The target was a DUF559 domain-containing protein from Hyphomicrobiales, possibly a single domain of the full protein.

Target sequence: MPHQPVTPAKRKFARSMRREPTEAEDRLWHELRGRRLDNIKFKRQVPIGRFVADFVCAEARLIVEIDGSQHAESRHDQERDAELKARGFRVLRFWNDDILRELDAVCDTIIAYVRDESLQPWR

The starting design was a helical minibinder of 94 residues: MSREELRRRHRELLELLAEESGRPDSESGLSPEVVREAIELLMRETGLSLERAAAQLMQYVVFFNVKRARAGKGGYIDFEAFRRTPEEVVRAMR

In silico complex, binder last:
């Protein structure tokens, strides 16, 4: 029987439909999982309303989102953030490059926001 | 815009904050003029809206102070002195 490998087009389509973590997502999750970051509980890929949040600390009602450089300010992102804020979440948004190159500072910033509810993104 | 270019422009913002935080005076917060400059830099270089740029600046001031603390450096931005200025600037820029 002849082998029929997945074509390049089918392989690309399948990858676009799967939610594979990016390198930045993997690195940040490695720091957050299992209460590794200051004993704070995070979950990843959390459904909230019609959106899926990258990382959520439910105790602090804090969402941490990773933004690709190509999508820094889209209308979809603005609507997403507004809806999540209306549901009572604070949303932190880090660029991929900040996570890849400044991960320790990203993590300490997250801790600061978890520990001080007065630190709000613009209301 | 390339990722390298975007990363370089965020570095420019952090350098602006570092220059301002190094001033020896009783008010270590950022002046409205510096806050407007930072917001305009963010809008120009990233395409963020006025309100989103102001929100991003709030986060970057926290981020800046964290980085200086980790490096054992002084010269923090006084966050309490700073925290209301972006809202005032945004209101004035509308």
């Amino acid at each position: 029987m002849p082998h029929q490998p997945v074509t390049p087009a089918k392989r690309k389509f399948a990858r676009s439909m799967r939610r594979e973590p990016t390198e930045a997502e993997d690195r940040l999750w490695h720091e957050l999982r299992g209460r590794r970051l200051d004993n704070i509980k995070f979950k990843r890929q959390v459904p909230i309303g019609r959106f899926v949040a990258d990382f959520v600390c439910a105790e602090a009602r804090l969402i941490v989102e990773i933004d690709g450089s190509q999508h820094a300010e889209s209308r979809h992102d603005q609507e997403r953030d507004a809806e999540l804020k209306a549901r009572g979440f604070r949303v932190l948004r880090f660029w991929n490059d900040d996570i890849l190159r400044e991960l320790d500072a990203v993590c300490d910033t997250i801790i600061a926001y978890v520990r001080d509810e007065s630190l709000q993104p613009w209301r | 815009m390339s990722r390298e270019e975007l990363r370089r422009r965020h570095r420019e913002l952090l350098e602006l904050l570092a220059e301002e935080s190094g001033r020896p005076d009783s008010e270590s917060g950022l002046s409205p003029e510096v806050v407007r400059e930072a917001i305009e830099l963010l809008m120009r270089e990233t395409g963020l809206s006025l309100e989103r740029a102001a929100a991003q600046l709030m986060q970057y001031v926290v981020f800046f102070n964290v980085k200086r603390a980790r490096a054992g450096k002084g010269g923090y931005i006084d966050f309490e002195a700073f925290r209301r200025t972006p809202e005032e600037v945004v209101r004035a820029m509308r």

The site on the target comprised a strand (L92 to W95), helical surfaces rich in acidic residues, and loops including S69 to E73 and S118 to R123. All structures and binding outcomes described here were computed, not measured. Each candidate was made from the best design so far, called the baseline, and compared with it. Residues below belong to the binder unless marked as the target's.

## Candidate 1: R3S, V66Q, V90L

In terms of predicted binding, R3S, V66Q and V90L together were neither a gain nor a loss. Q66 on helix 3 lay against target A105 and D108, as valine had, and position 3 stayed peripheral. L90 reached target W122, but in the shifted pose A55 left that ring and K67 lost its salt bridge to target E102. These changes may have cancelled out, and the baseline stood.

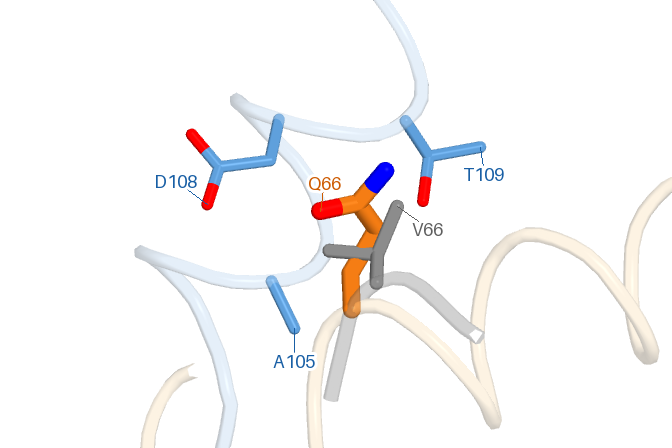
V66Q beside target A105, D108 and T109, with the old side chain gray, the new one orange and target residues blue. The close-ups each come from a single predicted structure, whose polar contacts are dashed; the text goes by what most predictions agree on, which may be fewer bonds.

## Candidate 2: L48M

Introducing L48M gave tighter predicted binding, and this became the baseline. The loop leucine had rested on target E73, whereas methionine found no lasting partner. A55 gained contact with target P121, while K67 lost its bridge to target E102. These contacts did not readily explain the gain.

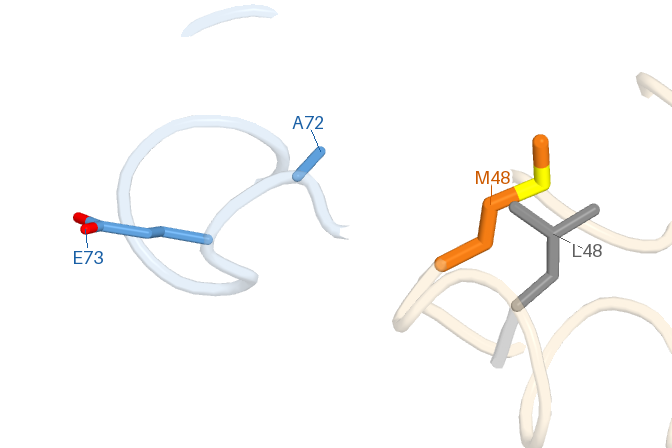
L48M near target A72 and E73.

## Candidate 3: R7N, V66H, R70H

The R7N, V66H, R70H variant was predicted to bind less tightly than the baseline. H66 touched more of the target helix than valine had, but the salt bridges from R7 to target D98 and from R70 to target D104 and D108 disappeared. Losing two arginines opposite an acidic surface was a plausible cause, although no mutation was tested alone.

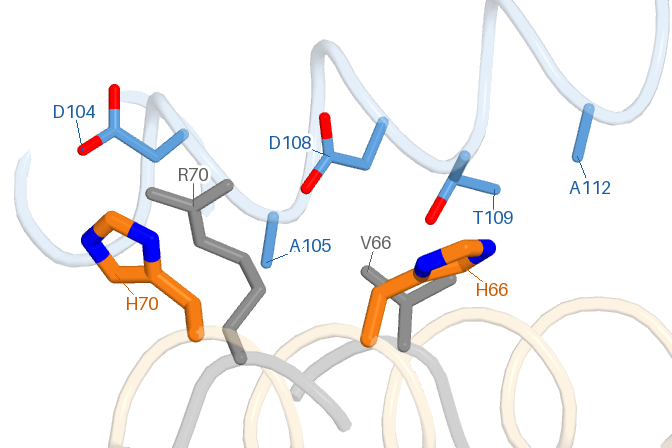
R70H and V66H opposite target D104, A105, D108 and T109.

## Candidate 4: F79Y

For predicted binding, F79Y was a step backward. Either ring on helix 4 sat against target L119. Elsewhere, K67 regained its bridge to target E102 and L6 left target W95. The added hydroxyl may have been poorly suited to a nonpolar contact.

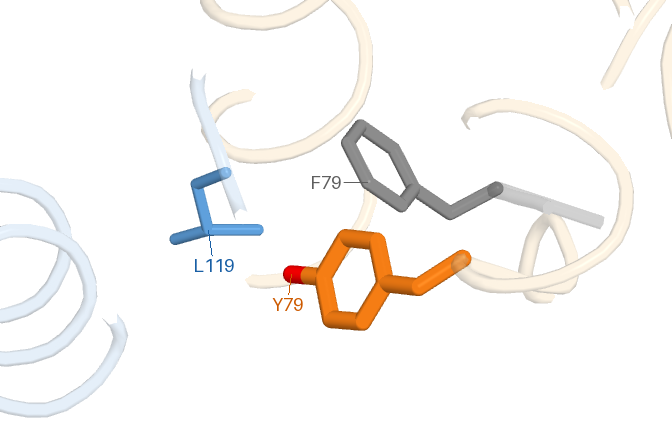
F79Y beside target L119.

## Candidate 5: M58A

With M58A, the model showed looser binding. Alanine on helix 3 still met target P121, as methionine had, while K67 lost contact with target A105 and the G47 backbone gained a hydrogen bond to target Q78. The smaller side chain may have left space unfilled in this background.

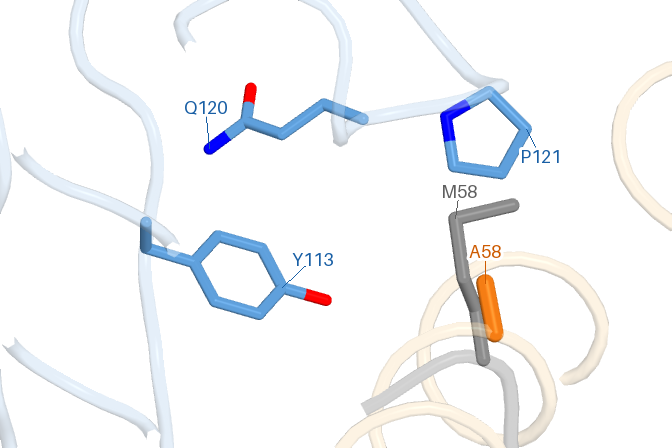
M58A near target Y113, Q120 and P121.

## Candidate 6: E87K

The E87K complex was computed to be weaker than the baseline's. Glutamate on helix 4 had only grazed target W122, whereas lysine settled against it. The added contact did not account for the loss.

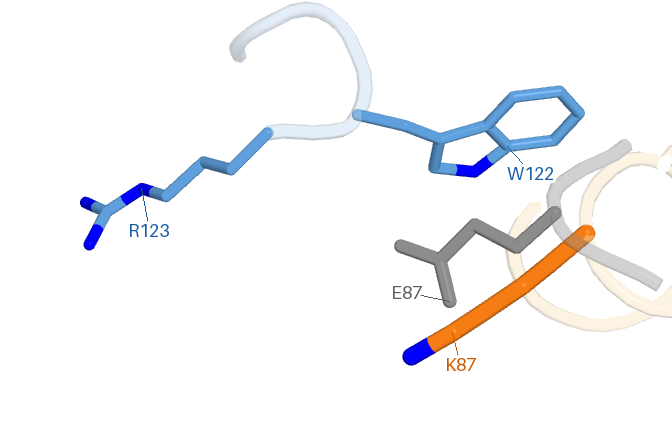
E87K near target W122 and R123.

## Candidate 7: A54L

In modelled binding, A54L was a setback. Both side chains contacted target W122 from helix 3, so the larger one brought no new partner. Leucine may have crowded a spot where a methyl group sufficed.

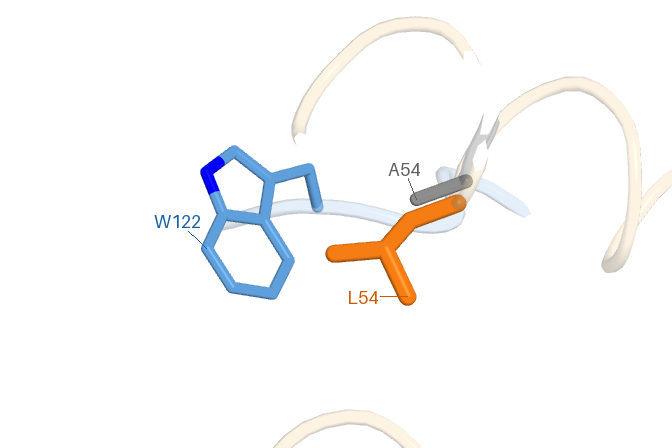
A54L beside target W122.

## Candidate 8: L42S, R70P, R83P

Introducing L42S, R70P and R83P gave far looser predicted binding. The pose moved, position 70 lost its salt bridges to target D104 and D108, and position 83 lost its hydrogen bond to the backbone of target S118. Position 42 had no stable target contact before or after. Prolines could have distorted helices 3 and 4, and serine could have loosened the binder's own packing, but these effects were not separated.

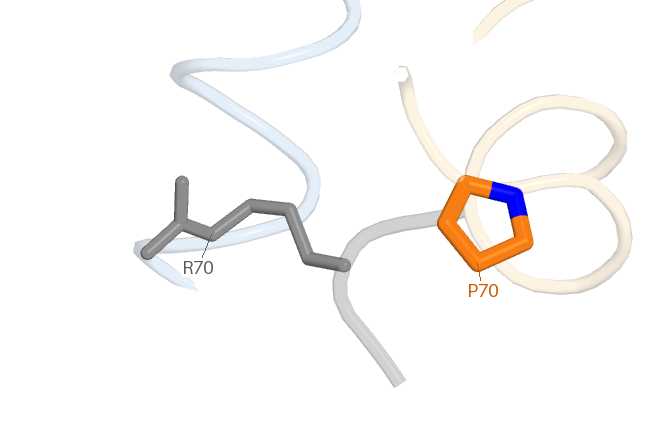
R70P, with the old binder laid onto the new pose and no target residue near enough to draw.

## Candidate 9: E51I

The E51I variant was expected to bind less tightly than the baseline. Glutamate had brushed target W122, while isoleucine held no target contact. L6 also left target W95, and A55 left target P121. A β-branched residue early in helix 3 may have unsettled that helix.

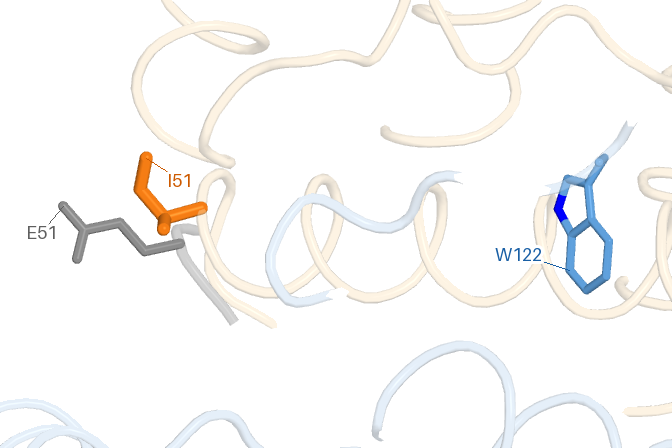
E51I near target W122.

## Candidate 10: R52L

In terms of predicted binding, R52L was a step down. Arginine on helix 3 had lain against target R93 despite their like charges. Leucine met target Q78 instead, and L6 lost target W95. Any relief from repulsion was apparently outweighed, perhaps because arginine suited the acidic target residues E73, D77 and D81.

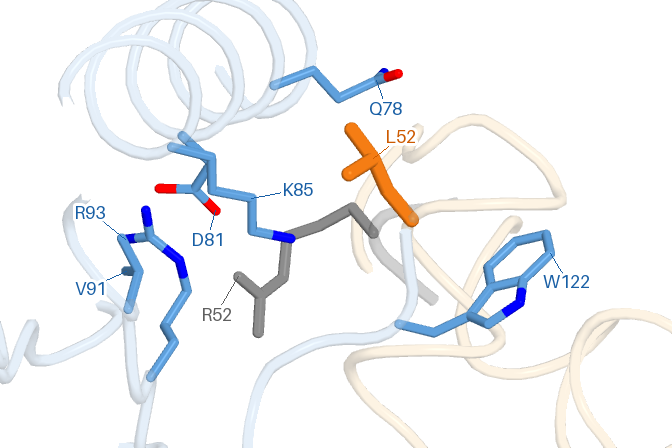
R52L among target Q78, D81 and R93.

## Candidate 11: E51V

With E51V, computed binding was looser. Valine engaged target W122 more fully than glutamate had, and R70 added packing against target D108, so the contacts offered no explanation. Both β-branched replacements had now fared worse, suggesting that glutamate's charge or helix preference mattered here.

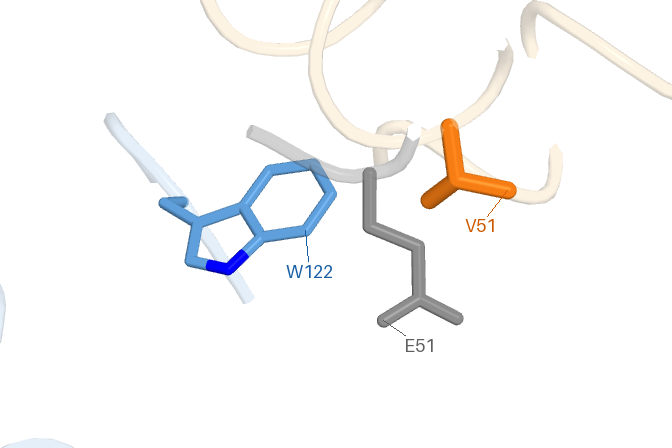
E51V beside target W122.

## Candidate 12: H10L

The H10L variant was predicted to bind more tightly than the baseline, and it was carried forward. Neither side chain held a consistent target contact in this comparison. Leucine may have stabilized helix 1 or its packing within the binder.

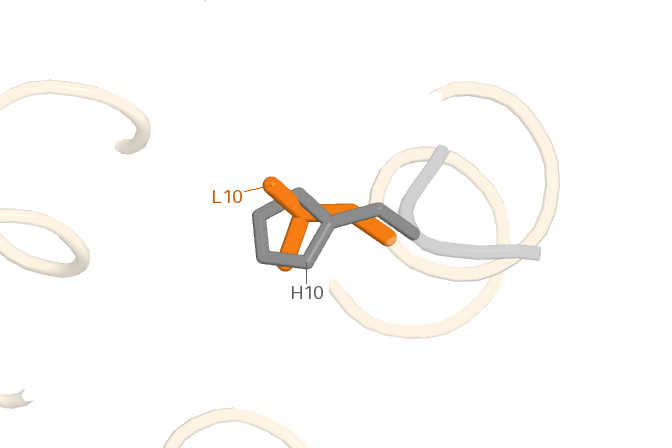
H10L, with no target residue close enough to draw.

## Candidate 13: E87K

For predicted binding, E87K on the new baseline was neither a gain nor a loss, and it was not kept. Glutamate already rested on target W122 here, and lysine did the same, while R7 added contact with target D97. Reversing this charge had helped in neither background.

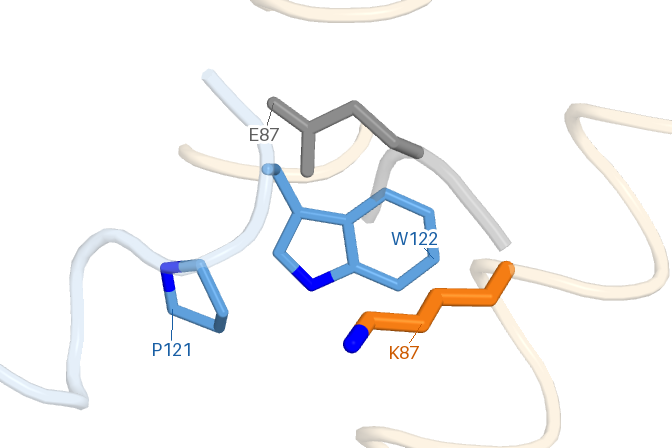
E87K near target P121 and W122, with the old binder laid onto the new pose.

## Candidate 14: L6R, D25V, F63R

Introducing L6R, D25V and F63R gave far looser predicted binding, and the binder could not be placed reliably. Previously, L6 had contacted target W95, F63 had nestled among target D98, E102, A105 and V106, and loop residue D25 had lacked a regular target partner. Putting charges at two nonpolar contacts was a likely cause, though the individual effects remained unknown.

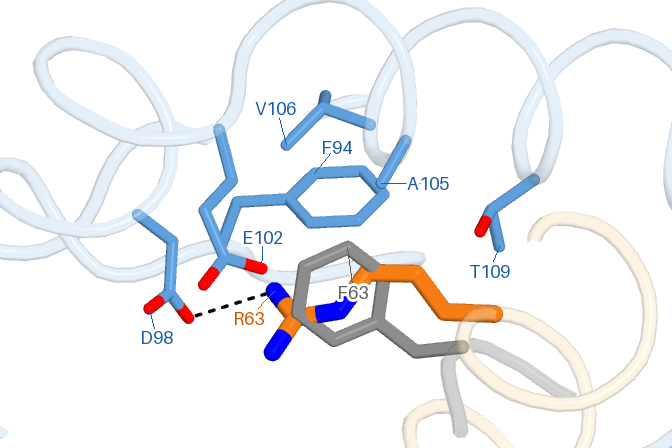
F63R with target F94, D98, E102, A105 and V106.

## Candidate 15: S49D

The S49D variant was modelled to bind about as tightly as the baseline, which was retained. Both serine and aspartate only skimmed target Q78, consistent with a loop position that tolerated either small polar residue.

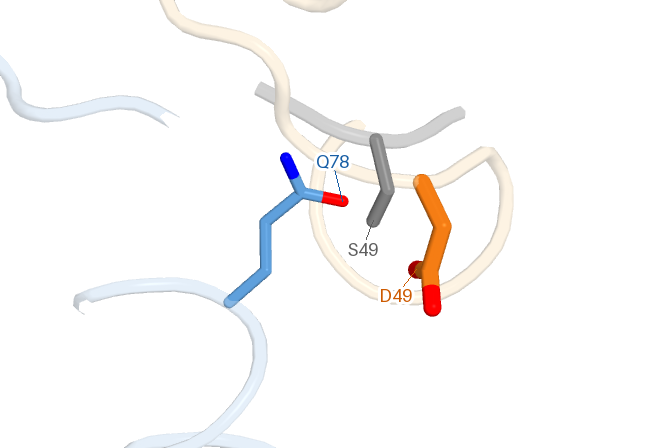
S49D near target Q78.

## Candidate 16: M58A, Y60Q, P86F

In terms of predicted binding, M58A, Y60Q and P86F together were an improvement, and all were kept. F86 on helix 4 reached target P121 and W122, where proline had made no lasting contact. A58 met target P121, whereas methionine had grazed target Y113. Q60 traded tyrosine's packing on target W95 for light contact with target W95 and D98, while L42 gained target W95 and R52 gained target D77 and R93.

Because M58A alone had fared worse on an earlier baseline, the new aromatic contact was an appealing explanation, but no candidate isolated it.

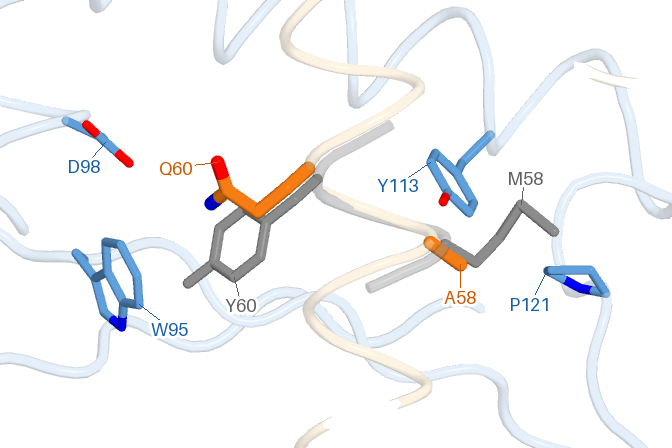
M58A and Y60Q near target W95, D98, Y113 and P121.

## What the predictions favored

Candidate 16 was the best design overall, carrying H10L, L48M, M58A, Y60Q and P86F. Its predicted binding was far better than the starting design's, and its interface was modelled with confidence.

Final sequence: MSREELRRRLRELLELLAEESGRPDSESGLSPEVVREAIELLMRETGMSLERAAAQLAQQVVFFNVKRARAGKGGYIDFEAFRRTFEEVVRAMR

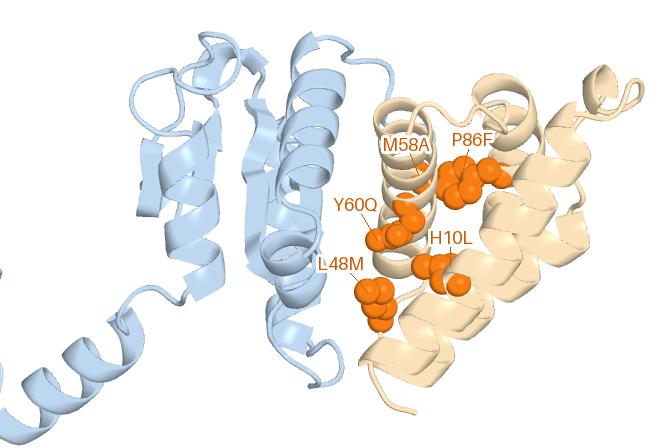
The final complex, with the target pale blue, the binder pale orange and side chains that differ from the start as orange spheres.

The predictions favored nonpolar cover over three target patches. Leucines at 6, 10 and 42 gathered around target W95. V62, F63 and V66 lay along the helical surface bearing target A105, V106 and Y113. Phenylalanines at 79 and 86, with alanines at 55 and 58, covered target L119, P121 and W122.

Around these patches, the favored design paired arginines with acids: R7 with target D98, R52 with target D77 and D81, and R70 with target D104 and D108. Glutamines at 56 and 59 hydrogen-bonded to the backbone of target R93.

The predictions disfavored β-branched residues at 51, leucine at 52 or 54, tyrosine at 79, and alanine at 58 on its own. With less certainty, because the mutations came in groups, they also argued against helix prolines, replacing R7 or R70, and arginine at 6 or 63. Extra contact with target W122 was not by itself enough to improve predicted binding.